# A minibinder against an ABC transporter related protein

The binder covers a patch of aromatic and leucine side chains on an ABC transporter related protein from Bacillaceae. A helix and the loop before it form much of this surface, with a strand alongside and charged residues around the rim.

Target sequence: MLFNNVNIEIDQNSIVRLYGKNGSGKTTLLKIIANIIDDPHLSYELWFFGEKLSFADIRKRRVFVGDSPVFYEELTMEQNIQFYNLLFHYGPVFSKQVYEYCKKFDVDAYKNEQVKNLSLGTRQKIFLSINLSIPSELVLLDEPFNSLDTSSRKVLSDIITQSKQKTFVIVSHEKEASLSFTHELNSENWQLKSLNNTNGGVGE

Starting binder, 78 residues: DYFDNIYLGPRIQIKIKLELMAEVVRANAAKGGGPESFPPKTRELLKKVTKIDRRRSKKFGDKEIDDMLDELEDYLNQ

Predicted complex (target, then binder):
């Protein structure tokens, strides 16, 4: 899929569902916004909260969660959390928040288990707990619901909804029933649609 | 950011992570601290990660990575 004269404006505190055919550029757009891809053959301009911020400044204010959790598999769950906190100096508030989310996902009991012994679904829940606990203004999620059971999809949806100071762009092929998106973005035409429309009636 | 660079490939991921670890160690040394000034669990964690990354990076033959690993090991094993 080619990006040709695409212009997208996302309001602060929106919860945007990005959907469309596989290979249409959904993940590529997230990676461009996250400043993970630096391809000199792509021409684009990014404005963050009404300001043209450098990519270095955008990196400090956003989180990207890809389709696969990444850990030191030889380390325990607790050791991985401690390591992330050590490297990035997030402090004790971060660790407390991570474990609160892990408890909601019912994975806090794995604290002393090596990550290599955990199922993919369990690893994903821990990885989401870590990333959603990082102080950020923009959260980019690539298919975060796919490996989650029904109860965990509701937990994730509640966390997203309760994160009042964050903007979410979520690649989601199927519309998650437990999450009320504010907007939809179709990767086939890159048109943003508000979902807060009054349906059914002129004059009512 | 460590999570961002996971998508760039394993050699670059290790290099950036080692740079972050070196910053942690150098900041501690700048305060006059040796490895014993870290909590024991933190020192053990850093040593364990350094050993894992040494093993994972052997295939790259990257001198900058090897030099950073040597620096970390020299500090942590004082």
């Amino acid at each position: 899929m080619l990006f040709n004269n695409v212009n997208i404006e996302i309001d602060q505190n929106s919860i945007v569902r990005l959907y469309g055919k596989n290979g249409s550029g959904k993940t590529t757009l997230l990676k461009i916004i996250a400043n993970i891809i630096d391809d000199p053959h792509l021409s684009y301009e990014l404005w963050f909260f009404g300001e043209k911020l450098s990519f270095a400044d955008i990196r400090k204010r956003r989180v990207f969660v890809g389709d696969s959790p990444v850990f030191y598999e030889e380390l325990t769950m607790e050791q991985n959390i401690q390591f992330y906190n050590l490297l990035f100096h997030y402090g004790p508030v971060f660790s407390k928040q991570v474990y609160e989310y892990c408890k909601k996902f019912d994975v806090d009991a794995y604290k002393n288990e090596q990550v290599k012994n955990l199922s993919l679904g369990t690893r994903q829940k821990i990885f989401l707990s870590i990333n959603l606990s990082i102080p950020s203004e923009l959260v980019l999620l690539d298919e975060p619901f796919n490996s989650l059971d029904t109860s965990s999809r509701k937990v994730l949806s509640d966390i997203i909804t309760q994160s009042k100071q964050k903007t979410f762009v979520i690649v989601s092929h199927e519309k998650e029933a437990s999450l009320s998106f504010t907007h939809e973005l179709n990767s086939e035409n890159w048109q943003l649609k508000s979902l807060n429309n009054t349906n059914g009636g002129v004059g009512e | 950011d460590y999570f961002d660079n996971i998508y760039l490939g394993p050699r670059i991921q290790i290099k950036i992570k080692l740079e972050l670890m070196a910053e942690v160690v150098r900041a501690n040394a700048a305060k006059g601290g040796g490895p014993e000034s870290f909590p024991p669990k933190t020192r053990e964690l850093l040593k364990k990660v350094t050993k894992i990354d040494r093993r994972r990076s052997k295939k790259f033959g990257d001198k900058e990575i090897d030099d950073m690993l040597d620096e970390l090991e020299d500090y942590l094993n004082q």

The binder meets the target with its N-terminal loop and two helices. Each trial is compared with the baseline, the best design so far. Structures and outcomes alike are computed predictions, with nothing measured in the lab.

## 1. Asp1→Met and Leu45→Ser

The predicted affinity conferred by Asp1→Met and Leu45→Ser trails the baseline's by a wide margin. Asp1, at the binder's tip, only grazes the target, whereas Leu45 on helix 2 nestles among target Leu75, Gln79, Gln82 and Phe83. The variant cannot be placed reliably, but a small, polar serine would probably leave that site underfilled.

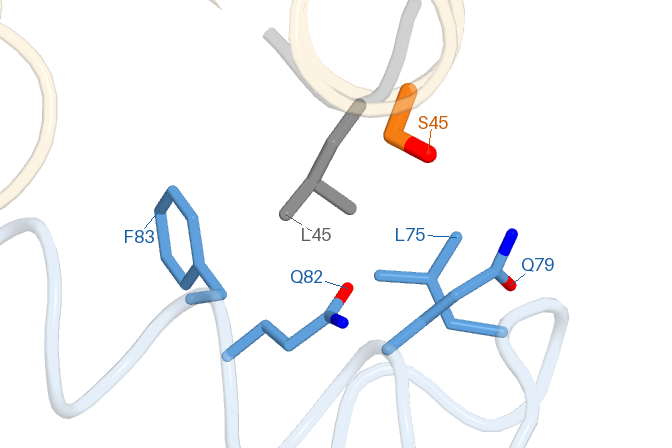
Leu45→Ser laid onto the baseline pose, with the old side chain gray, the new one orange, and target Leu75, Gln79, Gln82 and Phe83 blue. Dashes in these pictures mark polar contacts in a single prediction; the description keeps to bonds found in a majority of the models.

## 2. Leu45→His and Arg56→Leu

For this binder, Leu45→His with Arg56→Leu is predicted to hinder binding severely. No dependable complex emerges. Histidine puts a polar ring where leucine sat, and farther along helix 2 the binder gives up Arg56, which lies against target Tyr72 and forms a salt bridge with Glu74. Either change could contribute.

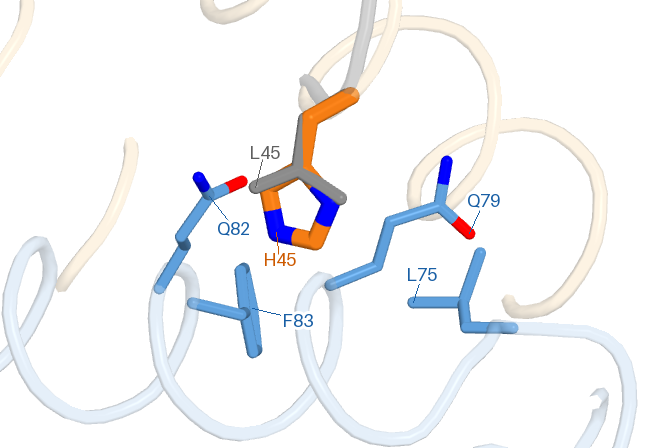
Leu45→His laid onto the baseline pose, among target Leu75, Gln79, Gln82 and Phe83.

## 3. Leu45→Tyr and Ile52→His

In the variant with Leu45→Tyr and Ile52→His, the binder's modelled hold on the target is much weaker. Its placement is again uncertain. Tyrosine may be too bulky for the leucine site, while histidine replaces the aliphatic surface that Ile52, also on helix 2, presents to target Tyr72, Glu74 and Leu75.

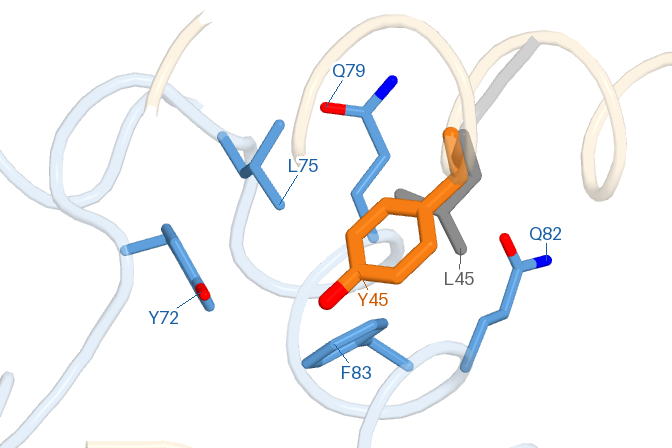
Leu45→Tyr laid onto the baseline pose, with target Tyr72, Leu75, Gln79, Gln82 and Phe83.

## 4. Asp4→Leu and Leu45→Ser

The computed affinity with Asp4→Leu and Leu45→Ser falls far below the baseline's. Leucine cannot keep the salt bridge between the loop's Asp4 and target Arg62. There is no trustworthy pose to inspect, but suspicion falls on Ser45, which this variant shares with trial 1.

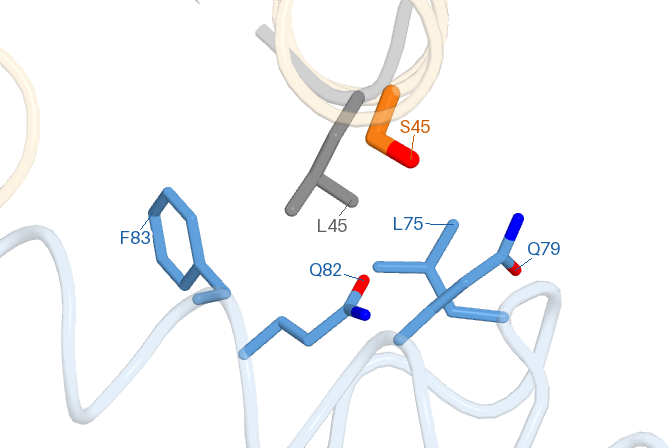
Leu45→Ser superposed on the baseline pose, beside target Leu75, Gln79, Gln82 and Phe83.

## 5. Asp1→Met and Asp4→Leu

For this binder, Asp1→Met with Asp4→Leu is predicted to be roughly binding-neutral. Met1 reaches target Tyr84 and Ile134, Leu4 meets target Phe88, and binder Tyr2 settles against target Arg59. This new packing may offset the lost salt bridge. Since the two mutations are tolerated together, Ser45 is the likely cause of the losses in trials 1 and 4. The starting design remains the baseline.

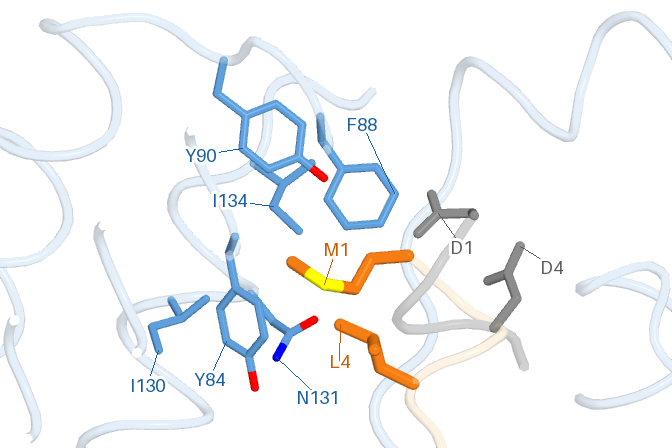
Asp1→Met and Asp4→Leu, with the old binder laid onto the new pose, near target Tyr84, Phe88 and Ile134.

## 6. Asp4→Met and Asp53→Tyr

With Asp4→Met and Asp53→Tyr, the binder's predicted hold is far weaker. In the baseline, Asp53 on helix 2 touches target Tyr72 and hydrogen-bonds to it. Position 4 has already tolerated a hydrophobic residue, so crowding by the new ring at 53 is plausible, though no reliable structure is available to check this.

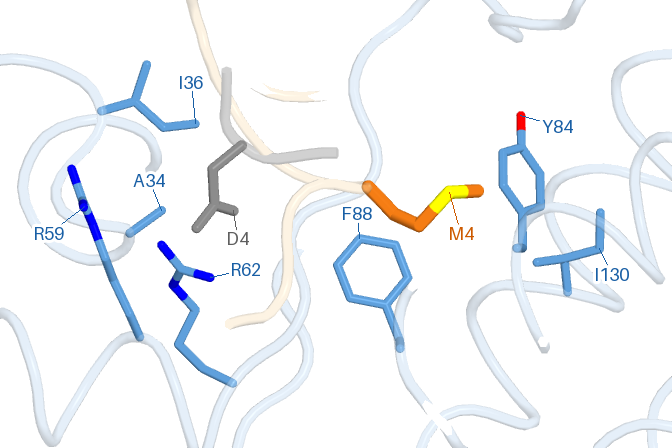
Asp4→Met laid onto the baseline pose, near target Ile36, Arg59, Arg62, Tyr84 and Phe88.

## 7. Tyr2→Val and Tyr7→Met

The expected affinity conferred by Tyr2→Val and Tyr7→Met about equals the baseline's. Tyr2 only brushes the target, and valine finds no lasting contact. Tyr7 lies against target Phe64 and Gly66, hydrogen-bonding to the latter's backbone, while methionine instead reaches target Lys31 and Ile36. The loop seems able to trade one set of contacts for another. Neither mutation is kept.

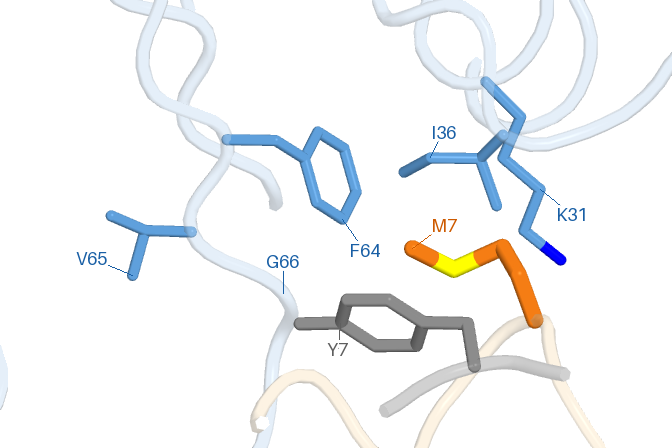
Tyr7→Met with target Lys31, Ile36, Phe64, Val65 and Gly66.

## 8. Phe3→Tyr and Val49→Phe

For this binder, Phe3→Tyr with Val49→Phe greatly hinders modelled binding. The variant has no convincing placement. The loop's Phe3 rests on target Tyr84, where an added hydroxyl might be costly to bury. Val49 on helix 2 fits against target Tyr72 and Phe83, where a phenyl ring might push the helix away. The two effects cannot be separated.

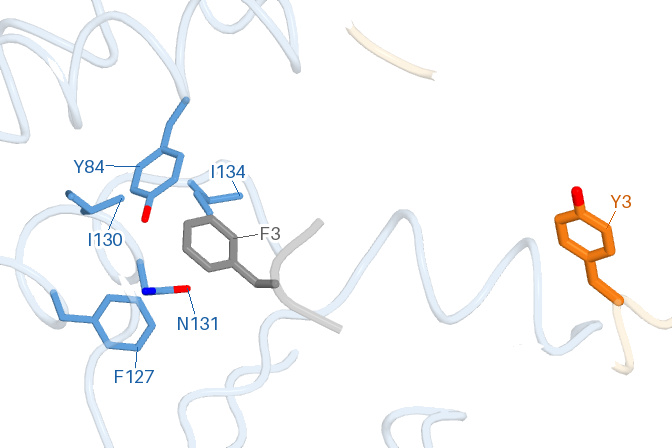
Phe3→Tyr laid onto the baseline pose, with target Tyr84, Phe127, Ile130, Asn131 and Ile134.

## 9. Asp1→Pro and Asp4→Leu

The predicted affinity conferred by Asp1→Pro and Asp4→Leu exceeds the baseline's. Pro1 sits on target Phe88 and Leu4 on target Tyr84, so two acids give way to nonpolar partners for aromatic rings. Binder Asn5 and Ile6 also gain contacts with target Phe64 and Ser68, respectively.

Only position 1 differs from trial 5, so alongside Leu4, proline fares better than methionine, perhaps because its compact ring seats the terminus better. Both mutations enter the baseline.

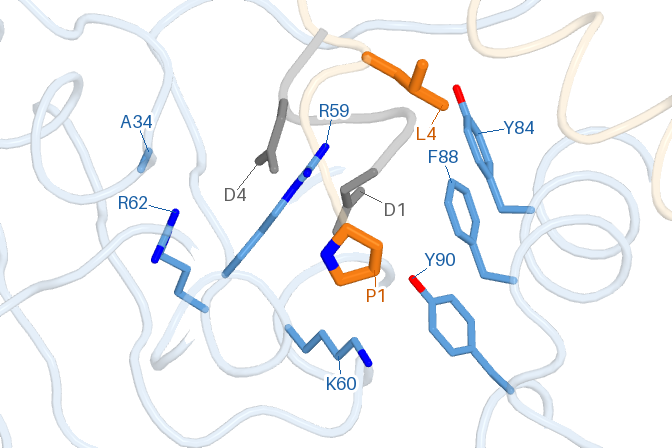
Asp1→Pro and Asp4→Leu near target Arg59, Arg62, Tyr84 and Phe88.

## 10. Lys17→Thr and Thr42→Asp

In the variant with Lys17→Thr and Thr42→Asp, the binder's computed hold is much stronger. On helix 1, Thr17 gives up lysine's hydrogen bond to target Tyr72 but touches both that ring and Phe83. On helix 2, Asp42 keeps threonine's contact with target Leu86 and adds a hydrogen bond to Gln82, whose amide suits a carboxylate.

The binder also shifts. Its Asn5 now hydrogen-bonds to the target's Phe64 backbone and Asn131 and leans on Phe127, while some other loop contacts lapse. A shorter side chain at 17 and a polar anchor at 42 may together improve the seating. Both are carried forward.

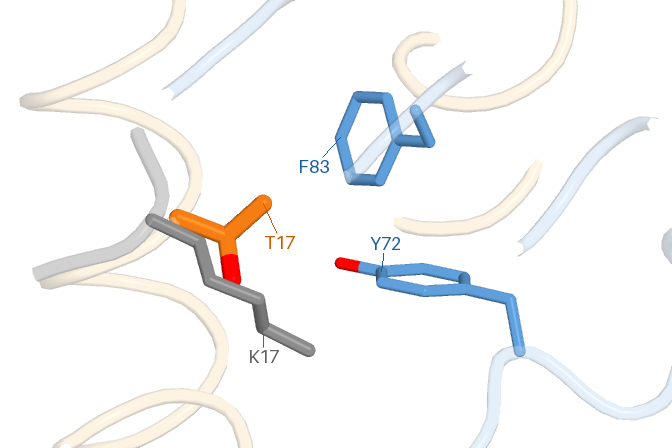
Lys17→Thr beside target Tyr72 and Phe83.

## 11. Pro1→Asp and Asp53→Gln

For this binder, Pro1→Asp with Asp53→Gln is computed to be about binding-neutral. As the pose shifts, position 1 exchanges its contact with target Phe88 for a salt bridge to Arg59. Gln53 loses the hydrogen bond to target Tyr72 and only skims the ring. Neither Pro1 nor Asp53 appears indispensable here, although gains and losses could be cancelling. The baseline stands.

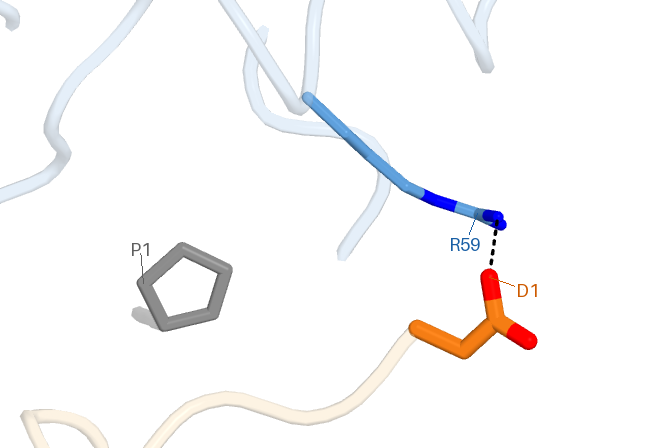
Pro1→Asp beside target Arg59, with the old binder laid onto the new pose.

## 12. Tyr2→Asp and Thr17→Lys

With Tyr2→Asp and Thr17→Lys, the binder's modelled hold is weaker. Position 2 leaves target Arg59 for a salt bridge with Arg62 and a hydrogen bond to the Phe64 backbone. Lys17 touches target Tyr72 but lacks threonine's contact with Phe83, and in the shifted pose binder Leu4 and Ile6 part from target Phe88 and Phe64. The new polar contacts apparently do not repay the lost packing. This fits a useful role for Thr17 without isolating it.

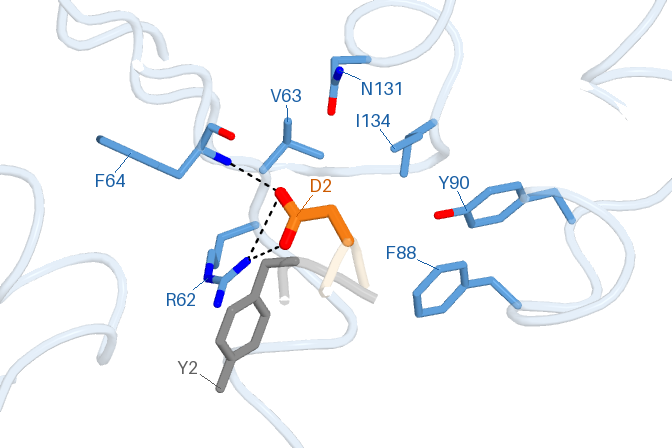
Tyr2→Asp near target Arg62, Val63, Phe64 and Phe88.

## 13. Asn5→Lys and Leu45→Gln

The expected affinity conferred by Asn5→Lys and Leu45→Gln lags far behind the baseline's. The complex is too uncertain to read. Lysine is unlikely to reproduce Asn5's hydrogen bonds to target Phe64 and Asn131, and glutamine brings a polar amide to the site beside target Leu75 and Phe83. Both may be costly.

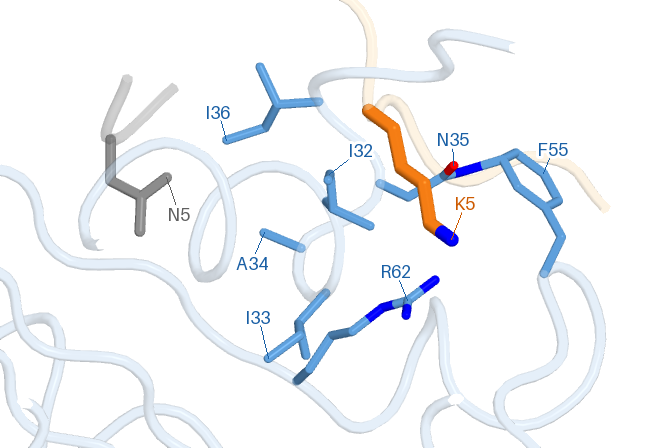
Asn5→Lys laid onto the baseline pose, near target Ala34, Asn35, Ile36, Phe55 and Arg62.

## 14. Leu4→Asp and Val24→Tyr

For this binder, Leu4→Asp with Val24→Tyr is predicted to hinder binding. Position 4 leaves target Tyr84 and Phe88 to touch Ile36 and pair with Arg62. On helix 1, the larger Tyr24 meets target Leu86 and His89 where valine met Leu87. The binder shifts, losing Pro1's contact with target Phe88 and Asn5's hydrogen bond to the target backbone. That disturbance may explain the decline, and either mutation could drive it.

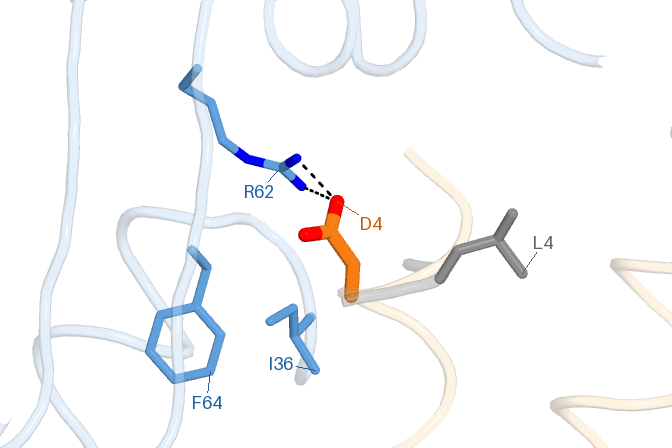
Leu4→Asp, with the old binder laid onto the new pose, beside target Ile36, Arg62 and Phe64.

## 15. Met21→Lys and Val49→Met

In the variant with Met21→Lys and Val49→Met, the binder's predicted hold is far weaker. Met21 on helix 1 covers target Phe83, whereas lysine hydrogen-bonds to target Tyr72, and binder Thr17 also loses touch with Phe83. Met49 keeps valine's partners, target Tyr72 and Phe83. Poorer cover of Phe83, a charge beside the rings or extra bulk at 49 could each be responsible.

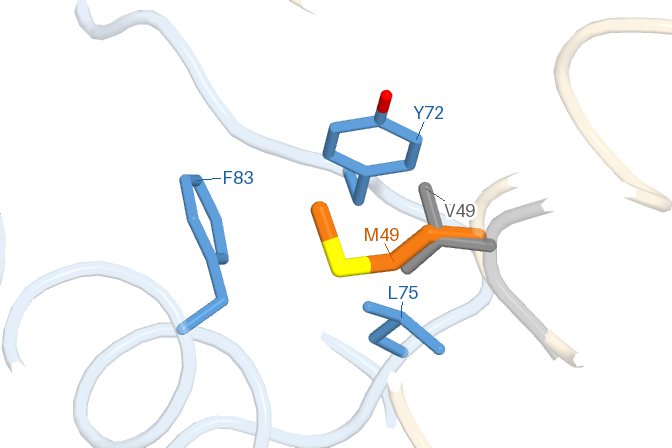
Val49→Met with target Tyr72, Leu75 and Phe83.

## What this target wants

The best design is that of trial 10, carrying Asp1→Pro, Asp4→Leu, Lys17→Thr and Thr42→Asp. Its interface is confidently modelled, and its predicted binding is far better than the starting design's.

Final sequence: PYFLNIYLGPRIQIKITLELMAEVVRANAAKGGGPESFPPKDRELLKKVTKIDRRRSKKFGDKEIDDMLDELEDYLNQ

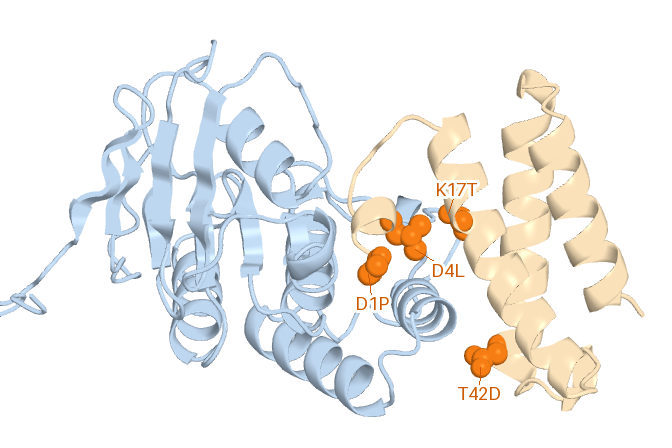
The final complex, with the target pale blue, the binder pale orange and side chains that differ from the start as orange spheres.

The predictions favor modestly sized, largely nonpolar side chains over target Tyr72, Leu75 and Phe83: binder Leu45 and Val49, supported by Thr17, Met21 and Ile52. Leu45 has the strongest case, since every variant replacing it fares far worse, although each carries a second mutation. Extra bulk at 49, lysine at 21 and tyrosine at 24 or 53 also look best avoided, with the same caveat.

At the edge, the favored design has a hydrogen-bond acceptor, Asp42, facing target Gln82. In the binder's more adaptable loop, it sets nonpolar Pro1 and Leu4 against the target's Tyr84 and Phe88 patch, and hydrogen-bonds Asn5 to target Phe64 and Asn131. No variant that gains a salt bridge to target Arg59 or Arg62 improves on its baseline, so the predictions favor keeping the aromatic surface covered over trading that cover for charge pairs at the rim.